The target is an E2 ubiquitin-conjugating enzyme from Spirurina, or possibly one domain of it. The site is made mostly of loops, which present a mix of hydrophobic side chains, charged groups and exposed backbone.

Target sequence: MSSTNSTSQSALLLKRQLQDLKRSPVEGFSAGLRGDVEDIYKWEVVVLGPPDTPYEGGVFRATLDFPVDYPQRPPKMRFTSKIWHPNIDINGNVCISILHEPGDDRYGYEKPEERWLPVHTVETILLSVISMLADPNYESPANVDAANIPENAS

Starting minibinder, 67 residues long: SEAFKARARRIFEGHRKAFSAKFPGAEMRFGFNKKGRIMIALWDPNDSDEVFEDFRAALKAFAKDLA

A model of the two together, with the target as the first chain:
């Protein structure tokens, strides 16, 4: 007889969210469990570069690592393919507000409603990543060199 | 401004050609986002460390030439 706890509920939710993505895929993404691990908390995502961006035609691999208390806390997303973008650091870590916990002082400039909320799903995360790839946030870049290309006035 | 965009594209094309000559299987790509900010990406199907490091160097040179 299995017992329920927050970890068990997190695993069931993640199984449902993976199943939902397979039934109704987000265009440009493929998601599944990391192939060498039978762990629902460790996913691999393949991201196709969005059309009308310089990334078009690219195929980028990333991982999602979910905390045991998901969805109370967000997952961490890291590109394992080499990608150059102001909001992805040189180690591949994705740095956008939806993946930041409320009350994290490092991101005090962000509005709380823009940060992680438990209502978010893997689908909403993936849609936010598409938006990030097409429209970088230059205000607090994770990759300063990617953000420092001269503009019109320079 | 359209003059800035034309200048940026012209300078980028010089760097793109040099990069493609060294790495024929890879490509530097260039565009503007909705706000008119320059976006540059690397396309490298082999995901090579050497290509990526030279891409970073090429970007620094491009930014310097544009400034």

All structures and binding effects described here are computed, not measured. Each candidate is built on the best design so far, called the parent, and compared with it. Changes are always made in the binder.

## Asp47 to Phe

The binder's loop residue Asp47 touches target Ser81 and Lys82 and hydrogen-bonds to the Lys82 backbone. True or false: changing it to Phe weakens predicted binding?

True, and the parent stays. Phe47 keeps both neighbours but loses the hydrogen bond, which its nonpolar ring probably cannot make up for.

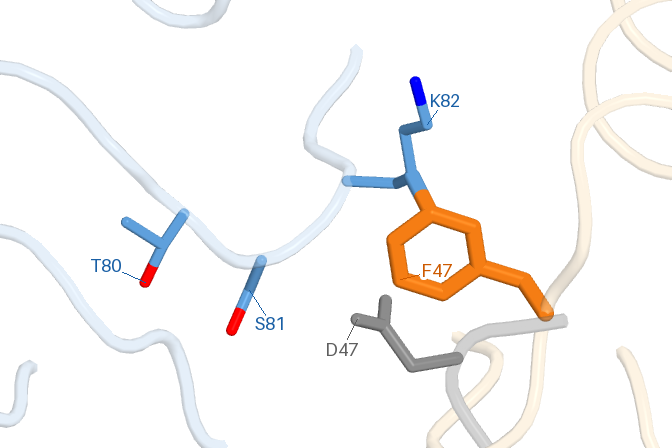
Asp47 to Phe beside target Thr80, Ser81 and Lys82, with the old side chain gray, the new one orange and target residues blue. Throughout, dashed lines are the polar contacts of just the one model drawn; only those that persist from model to model count as bonds in the text.

## Arg29 to Tyr, Leu66 to Ser

Arg29, in the binder's first strand, touches target Pro54 and hydrogen-bonds to the Glu56 backbone. Leu66, in its second helix, meets target Pro150. Would Tyr and Ser here loosen the grip?

Yes, the predicted grip loosens greatly, and the candidate is dropped. No reliable bound arrangement emerges, so contacts cannot show which change is responsible.

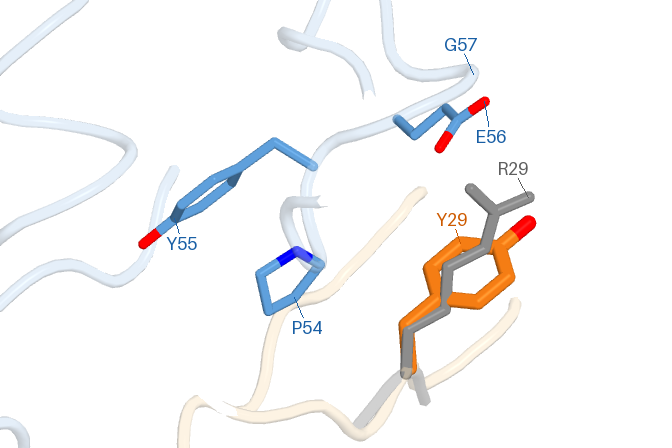
Arg29 to Tyr near target Pro54, Tyr55, Glu56 and Gly57.

## Ile38 to Val, Leu66 to Phe

Ile38, in the second strand, rests on target Ile149, and Leu66 on target Pro150. Are Val38 and Phe66 a good or bad idea for binding?

A bad idea: predicted binding drops, and the parent stays. Both residues keep their partners, so the contacts leave the decline unexplained.

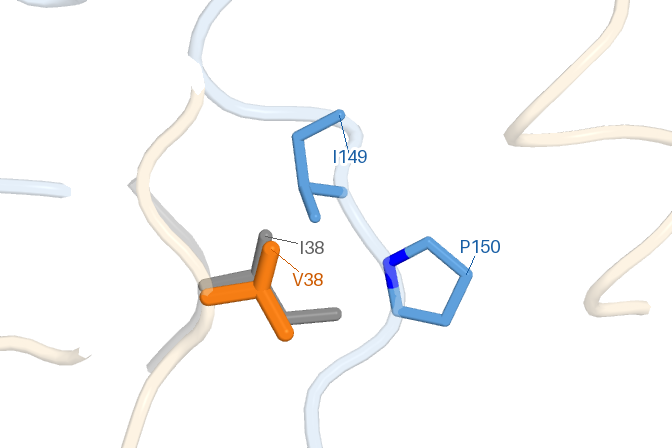
Ile38 to Val beside target Ile149 and Pro150.

## Met39 to Phe, Ile40 to Tyr

In the second strand, Met39 touches target Pro54, Tyr55, Ala134 and Pro136, while Ile40 meets target Ile149. How would Phe39 and Tyr40 alter engagement?

They weaken modelled engagement and are not kept. Phe39 loses target Ala134, while Tyr40 adds contact with target Trp84 and bonds through its backbone to target Tyr55. Despite these additions, two rigid rings may fit less comfortably than the aliphatic chains they replace.

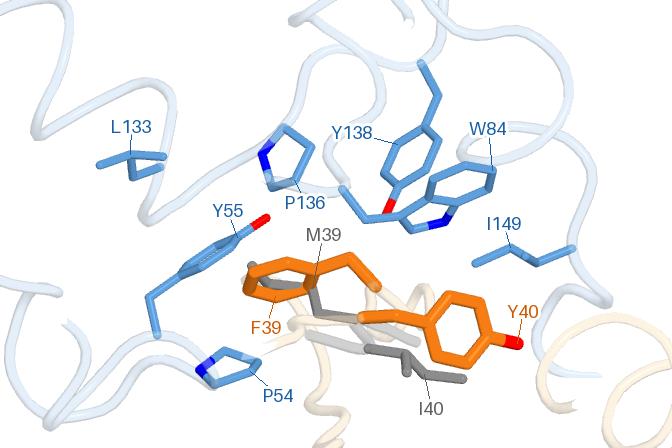
Met39 to Phe and Ile40 to Tyr among target Pro54, Tyr55, Trp84, Pro136 and Ile149.

## Arg37 to Met, Asp47 to Trp

Arg37, in the second strand, lies against target Tyr138, forms a salt bridge with Glu151 and bonds to the Ala147 backbone. Binder Asp47 contacts target Ser81 and Lys82. True or false: Met37 with Trp47 makes a weaker binder?

True, as predicted, so the parent stays. The binder shifts, with Met37 on target Tyr138 and Asn152 and Trp47 on target Lys82. Both positions lose their polar bonds, and binder Asp49 loses its salt bridge to Lys82, losses that probably outweigh new hydrogen bonds elsewhere.

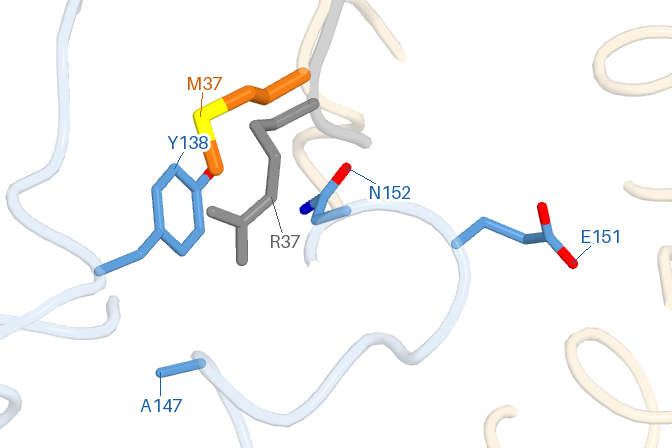
Arg37 to Met near target Tyr138, Ala147, Glu151 and Asn152.

## Asp47 to Asn, Arg56 to Ile

Asp47 bonds to the backbone of target Lys82, and Arg56, in the second helix, leans on target Trp84. Would a candidate with Asn47 and Ile56 lose grip?

No, its predicted grip tightens, and it becomes the parent. Asn47 bonds to the backbones of both target Thr80 and Lys82, plausibly because an amide can donate hydrogen bonds as well as accept them. Ile56 gives target Trp84 a wholly nonpolar partner. Either change, or both, could supply the gain.

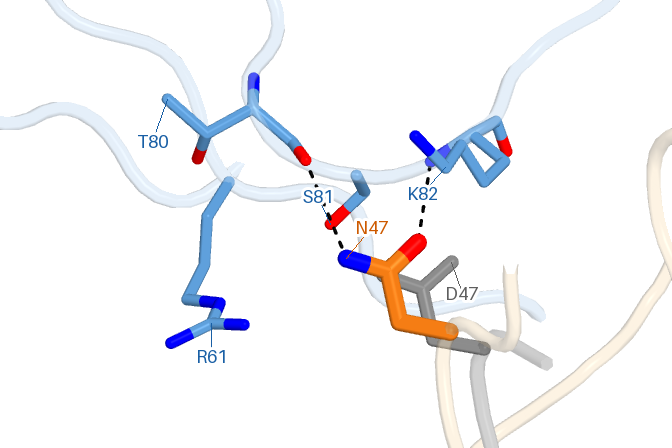
Asp47 to Asn near target Arg61, Thr80, Ser81 and Lys82.

## Asn47 to Trp, Phe52 to Glu

Asn47 bonds to target Thr80 and Lys82, while Phe52, in the second helix, covers target Lys82, Ile83 and Trp84. Trp47 with Glu52: good idea or bad?

Neither, really. Predicted binding holds steady, and the parent stays. Glu52 touches only target Trp84, but Trp47 now covers Lys82, Ile83 and Trp84, so one ring may be standing in for the other.

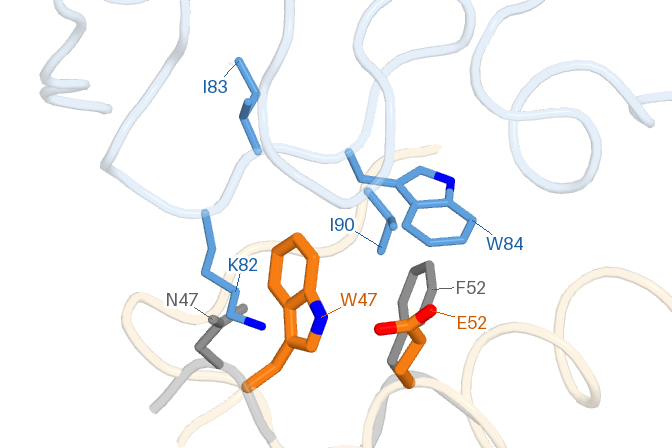
Asn47 to Trp and Phe52 to Glu near target Lys82, Ile83, Trp84 and Ile90, with the old binder laid onto the new pose.

## Phe4 to Arg, Arg37 to Pro

Phe4, in the first helix, touches target Glu151 and Asn152, and Arg37 engages target Tyr138, Ala147 and Glu151. What would Arg4 and Pro37 do to engagement?

They sharply weaken predicted engagement and are discarded. The binder cannot be placed with confidence. Proline may distort the strand as well as removing the salt bridge, though its effect cannot be separated from that of Arg4.

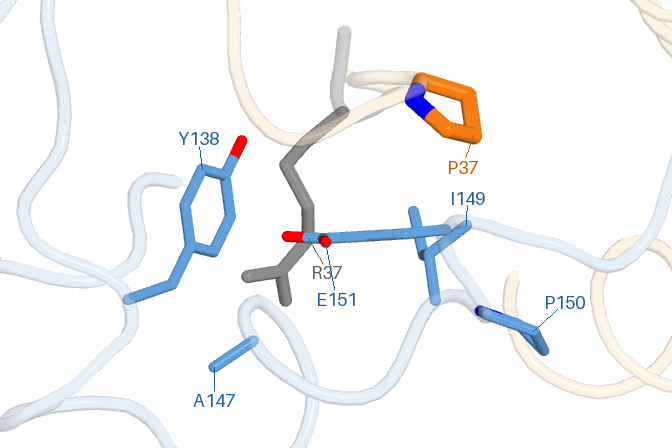
Arg37 to Pro near target Tyr138, Ala147 and Glu151.

## Ala41 to Ile

Ala41, in the second strand, sits against target Pro54 and Tyr55. True or false: Ile here makes the binder weaker?

True, predicted binding becomes far weaker, and Ala41 stays. Ile41 touches the same two residues and gains no others. The likely reason is space: a methyl group fits where a larger, branched chain crowds the target loop.

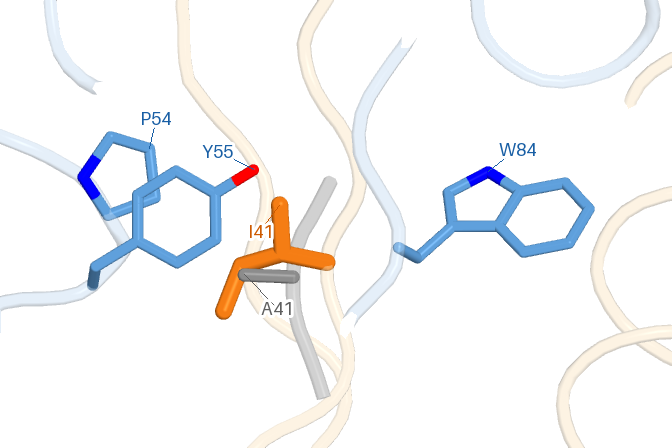
Ala41 to Ile near target Pro54, Tyr55 and Trp84.

## Trp43 to Leu

Further along that strand, Trp43 lies over target Gly57 and Gly58. If Leu took its place, would the binder lose grip?

No, the computed grip tightens, and Leu43 joins the parent. It keeps both glycine contacts and adds target Tyr55, suggesting that a compact hydrophobic chain settles into this loop better than a broad indole ring.

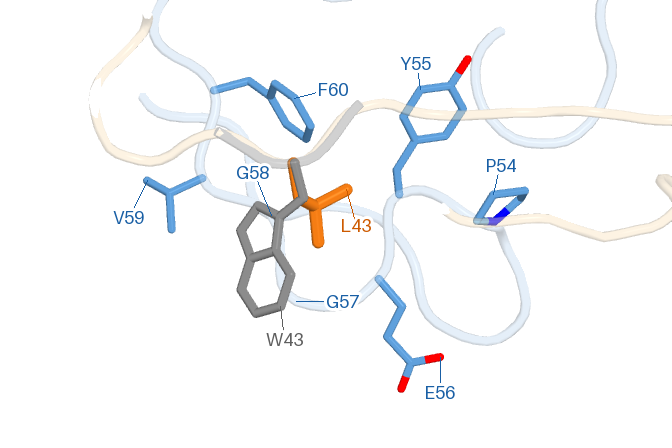
Trp43 to Leu beside the target stretch from Pro54 to Phe60.

## Asn33 to Met, Ala67 to Lys

Asn33, in the first strand, touches target Pro136 and hydrogen-bonds to Tyr138. The binder's terminal Ala67 has no lasting target contact. Are Met33 and Lys67 a good idea?

No, predicted binding drops, and neither is kept. Met33 moves to target Pro54 and Ala134, and Lys67 finds no steady partner. Binder Lys35 loses target Asp135, Pro136 and Tyr138, while binder Lys34 takes over the Asp135 salt bridge. This rearrangement may contribute, but neither change is tested alone.

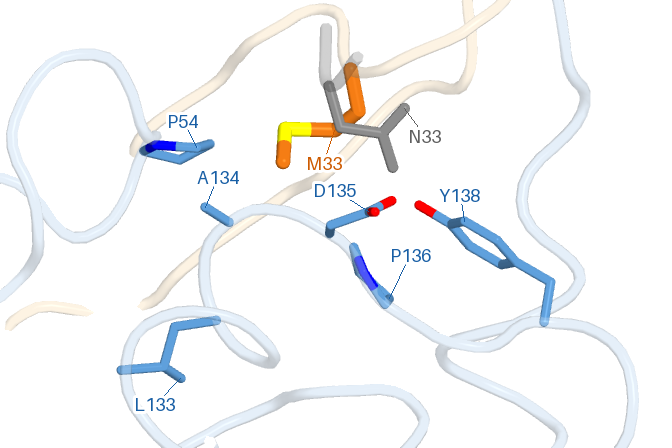
Asn33 to Met near target Pro54, Ala134, Asp135, Pro136 and Tyr138.

## Asp49 to Glu, Phe55 to Trp

In the second helix, Asp49 forms a salt bridge with target Lys82, and Phe55 rests on target Trp84. How would Glu49 and Trp55 affect engagement?

They weaken it in the model, so the parent stays. Both larger side chains keep the original interactions, and the contacts offer no explanation.

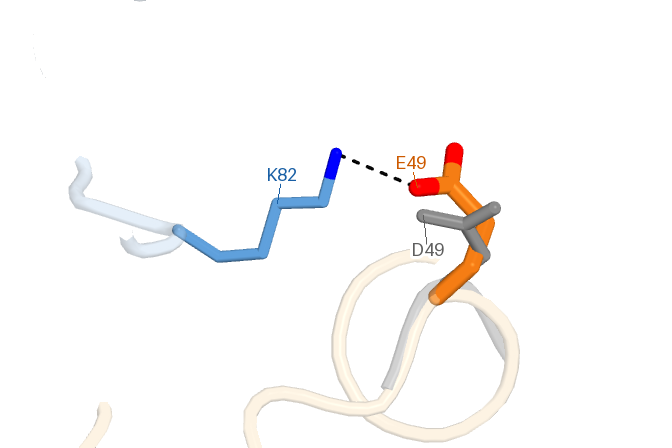
Asp49 to Glu beside target Lys82.

## Asn47 to Tyr

Asn47 touches target Ser81 and bonds to the backbone on either side, at Thr80 and Lys82. True or false: Tyr here weakens binding?

True, the candidate is predicted to be weaker, and Asn47 stays. Tyr47 still touches target Ser81 but trades both bonds for one to the Val59 backbone. As with Phe47, a ring introduced alone seems a poor substitute for bonding to this target loop.

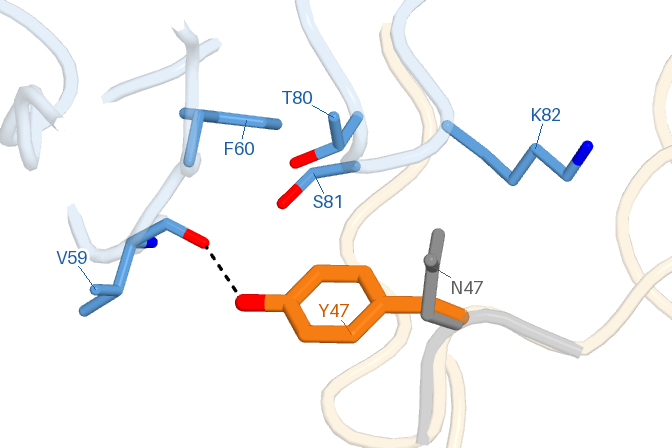
Asn47 to Tyr near target Val59, Thr80, Ser81 and Lys82.

## Leu59 to Val, Ala63 to Lys

In the second helix, Leu59 touches target Trp84 and Ile149, while Ala63 only grazes target Pro150. Would Val59 and Lys63 loosen the grip?

No, the predicted grip tightens, and this candidate becomes the parent. Lys63 lies along target Ile149 and Pro150 and hydrogen-bonds to the backbones of Asp145 and Asn148. Val59 hardly reaches target Trp84, and binder Lys60 loses a salt bridge to target Asp145. The contacts suggest that the long stem and amino tip of Lys63 supply the gain, but the pair is never separated.

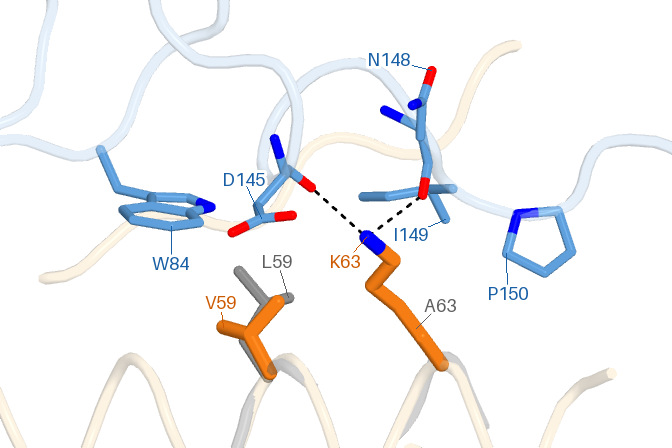
Ala63 to Lys and Leu59 to Val near target Trp84, Asp145, Asn148, Ile149 and Pro150.

## Asn33 to Thr

In this parent, Asn33 hydrogen-bonds to target Tyr138. Is Thr a good or bad idea here?

Neither: expected binding is about the same, and the parent stays. Thr33 only brushes target Pro136 and Tyr138, and binder Lys35 again loses its contacts. Those interactions therefore seem dispensable here, and probably do not by themselves explain the decline with Met33 and Lys67.

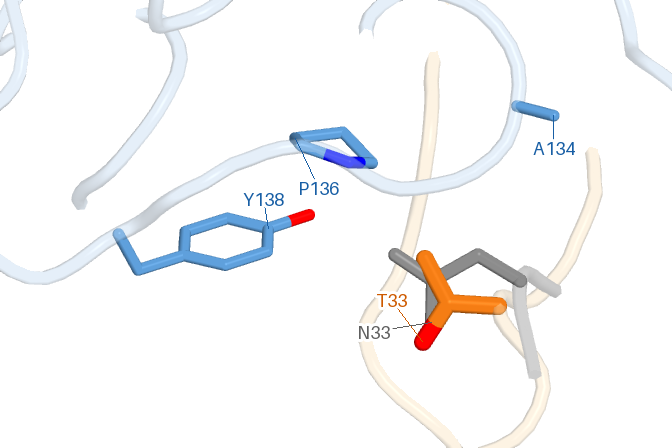
Asn33 to Thr near target Ala134, Pro136 and Tyr138.

## Ile38 to Val, Ala41 to Phe

Ile38 meets target Ile149, and Ala41 meets target Pro54 and Tyr55. How would engagement respond to Val38 and Phe41?

Predicted engagement falls steeply, and the candidate is dropped. Both positions keep their partners, while binder Lys35 loses its own. Given the result with Ile41, crowding at position 41 is the likeliest cause, although Val38 may contribute.

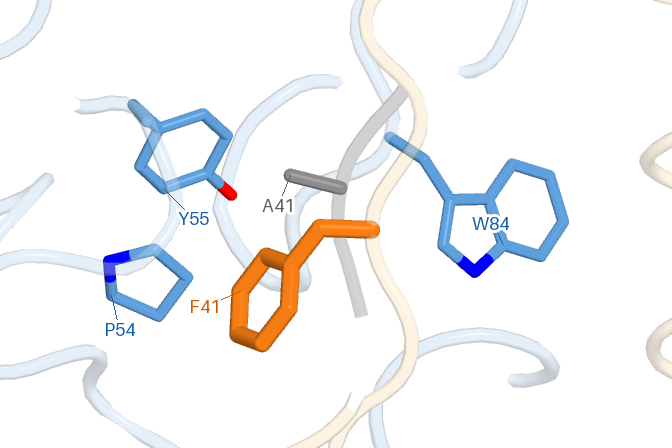
Ala41 to Phe near target Pro54, Tyr55 and Trp84.

## Lys35 to Arg, Ile40 to Val

The loop residue Lys35 forms a salt bridge with target Asp135, bonds to the Pro136 backbone and touches Tyr138. Binder Ile40 rests on target Ile149. True or false: Arg35 with Val40 makes a weaker binder?

False; predicted binding barely shifts, and the parent stays. Arg35 keeps target Asp135 and Tyr138 but loses the backbone bond, while Val40 just skims target Tyr55, Trp84 and Ile149. Preserving charge and hydrophobic character may be enough.

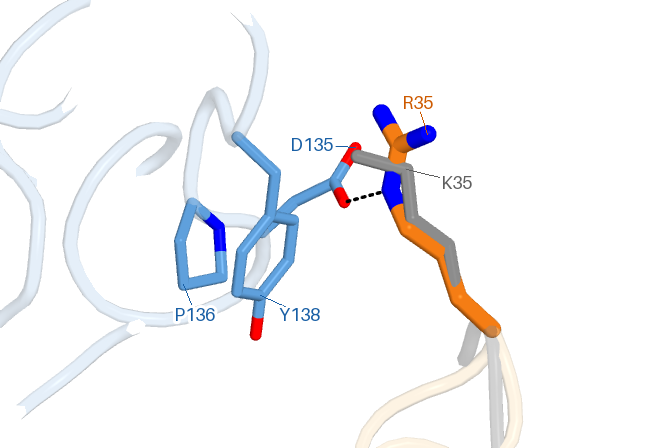
Lys35 to Arg near target Asp135, Pro136 and Tyr138.

## Leu43 to Ile

Leu43 touches target Tyr55, Gly57 and Gly58. Would Ile in its place cost the binder grip?

No, the modelled grip stays about the same, and Leu43 is retained. Ile43 loses target Gly57 but keeps Tyr55 and Gly58, suggesting that size and hydrophobicity matter more here than branching.

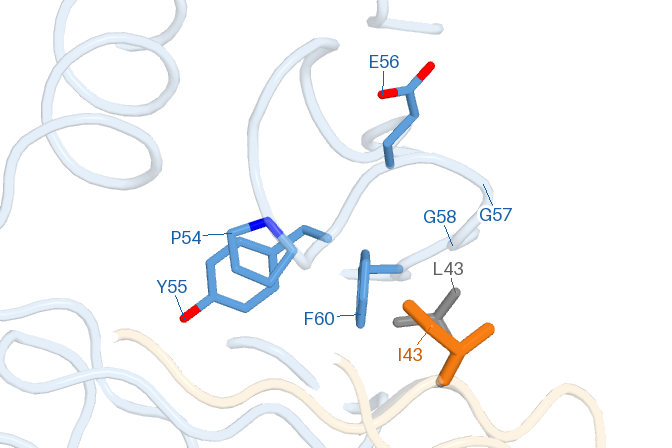
Leu43 to Ile near target Tyr55, Gly57 and Gly58.

## What the predictions favor

The best design combines Trp43 to Leu, Asp47 to Asn, Arg56 to Ile, Leu59 to Val and Ala63 to Lys. It is predicted to bind far better than the start, with a confidently modelled interface.

Its sequence: SEAFKARARRIFEGHRKAFSAKFPGAEMRFGFNKKGRIMIALLDPNNSDEVFEDFIAAVKAFKKDLA

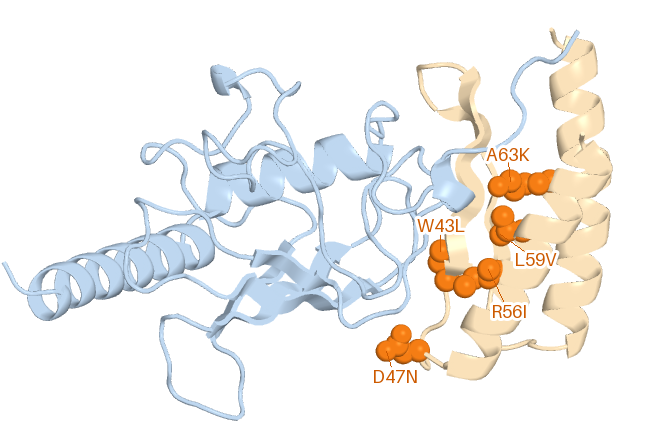
The whole final complex, with the target pale blue, the binder pale orange and side chains that differ from the start as orange spheres.

Along the binder's second strand, the predictions favor modestly sized hydrophobic side chains: Met39, a small Ala41, and Leu or Ile at 43 against the target loop from Pro54 to Gly58, with Ile38 and Ile40 on target Ile149. In the second helix, Phe52, Phe55 and Ile56 gather around target Trp84.

Around this core, the favored polar side chains often reach target backbone. Asn47 bonds to target Thr80 and Lys82, Lys63 to target Asp145 and Asn148, and Arg37 to target Ala147. Arg37 and Asp49 also pair with target Glu151 and Lys82. Binder positions 33, 35 and 40 tolerate the conservative changes tried.

The clearest thing to avoid is bulk at position 41. Trp at 43 is less favored than Leu, and rings at 47 fare worse except when Trp47 accompanies Glu52. Paired changes that remove Arg29, Arg37 or Leu66, or enlarge 39 with 40 or 49 with 55, also lower predicted binding, so those residues are safest kept.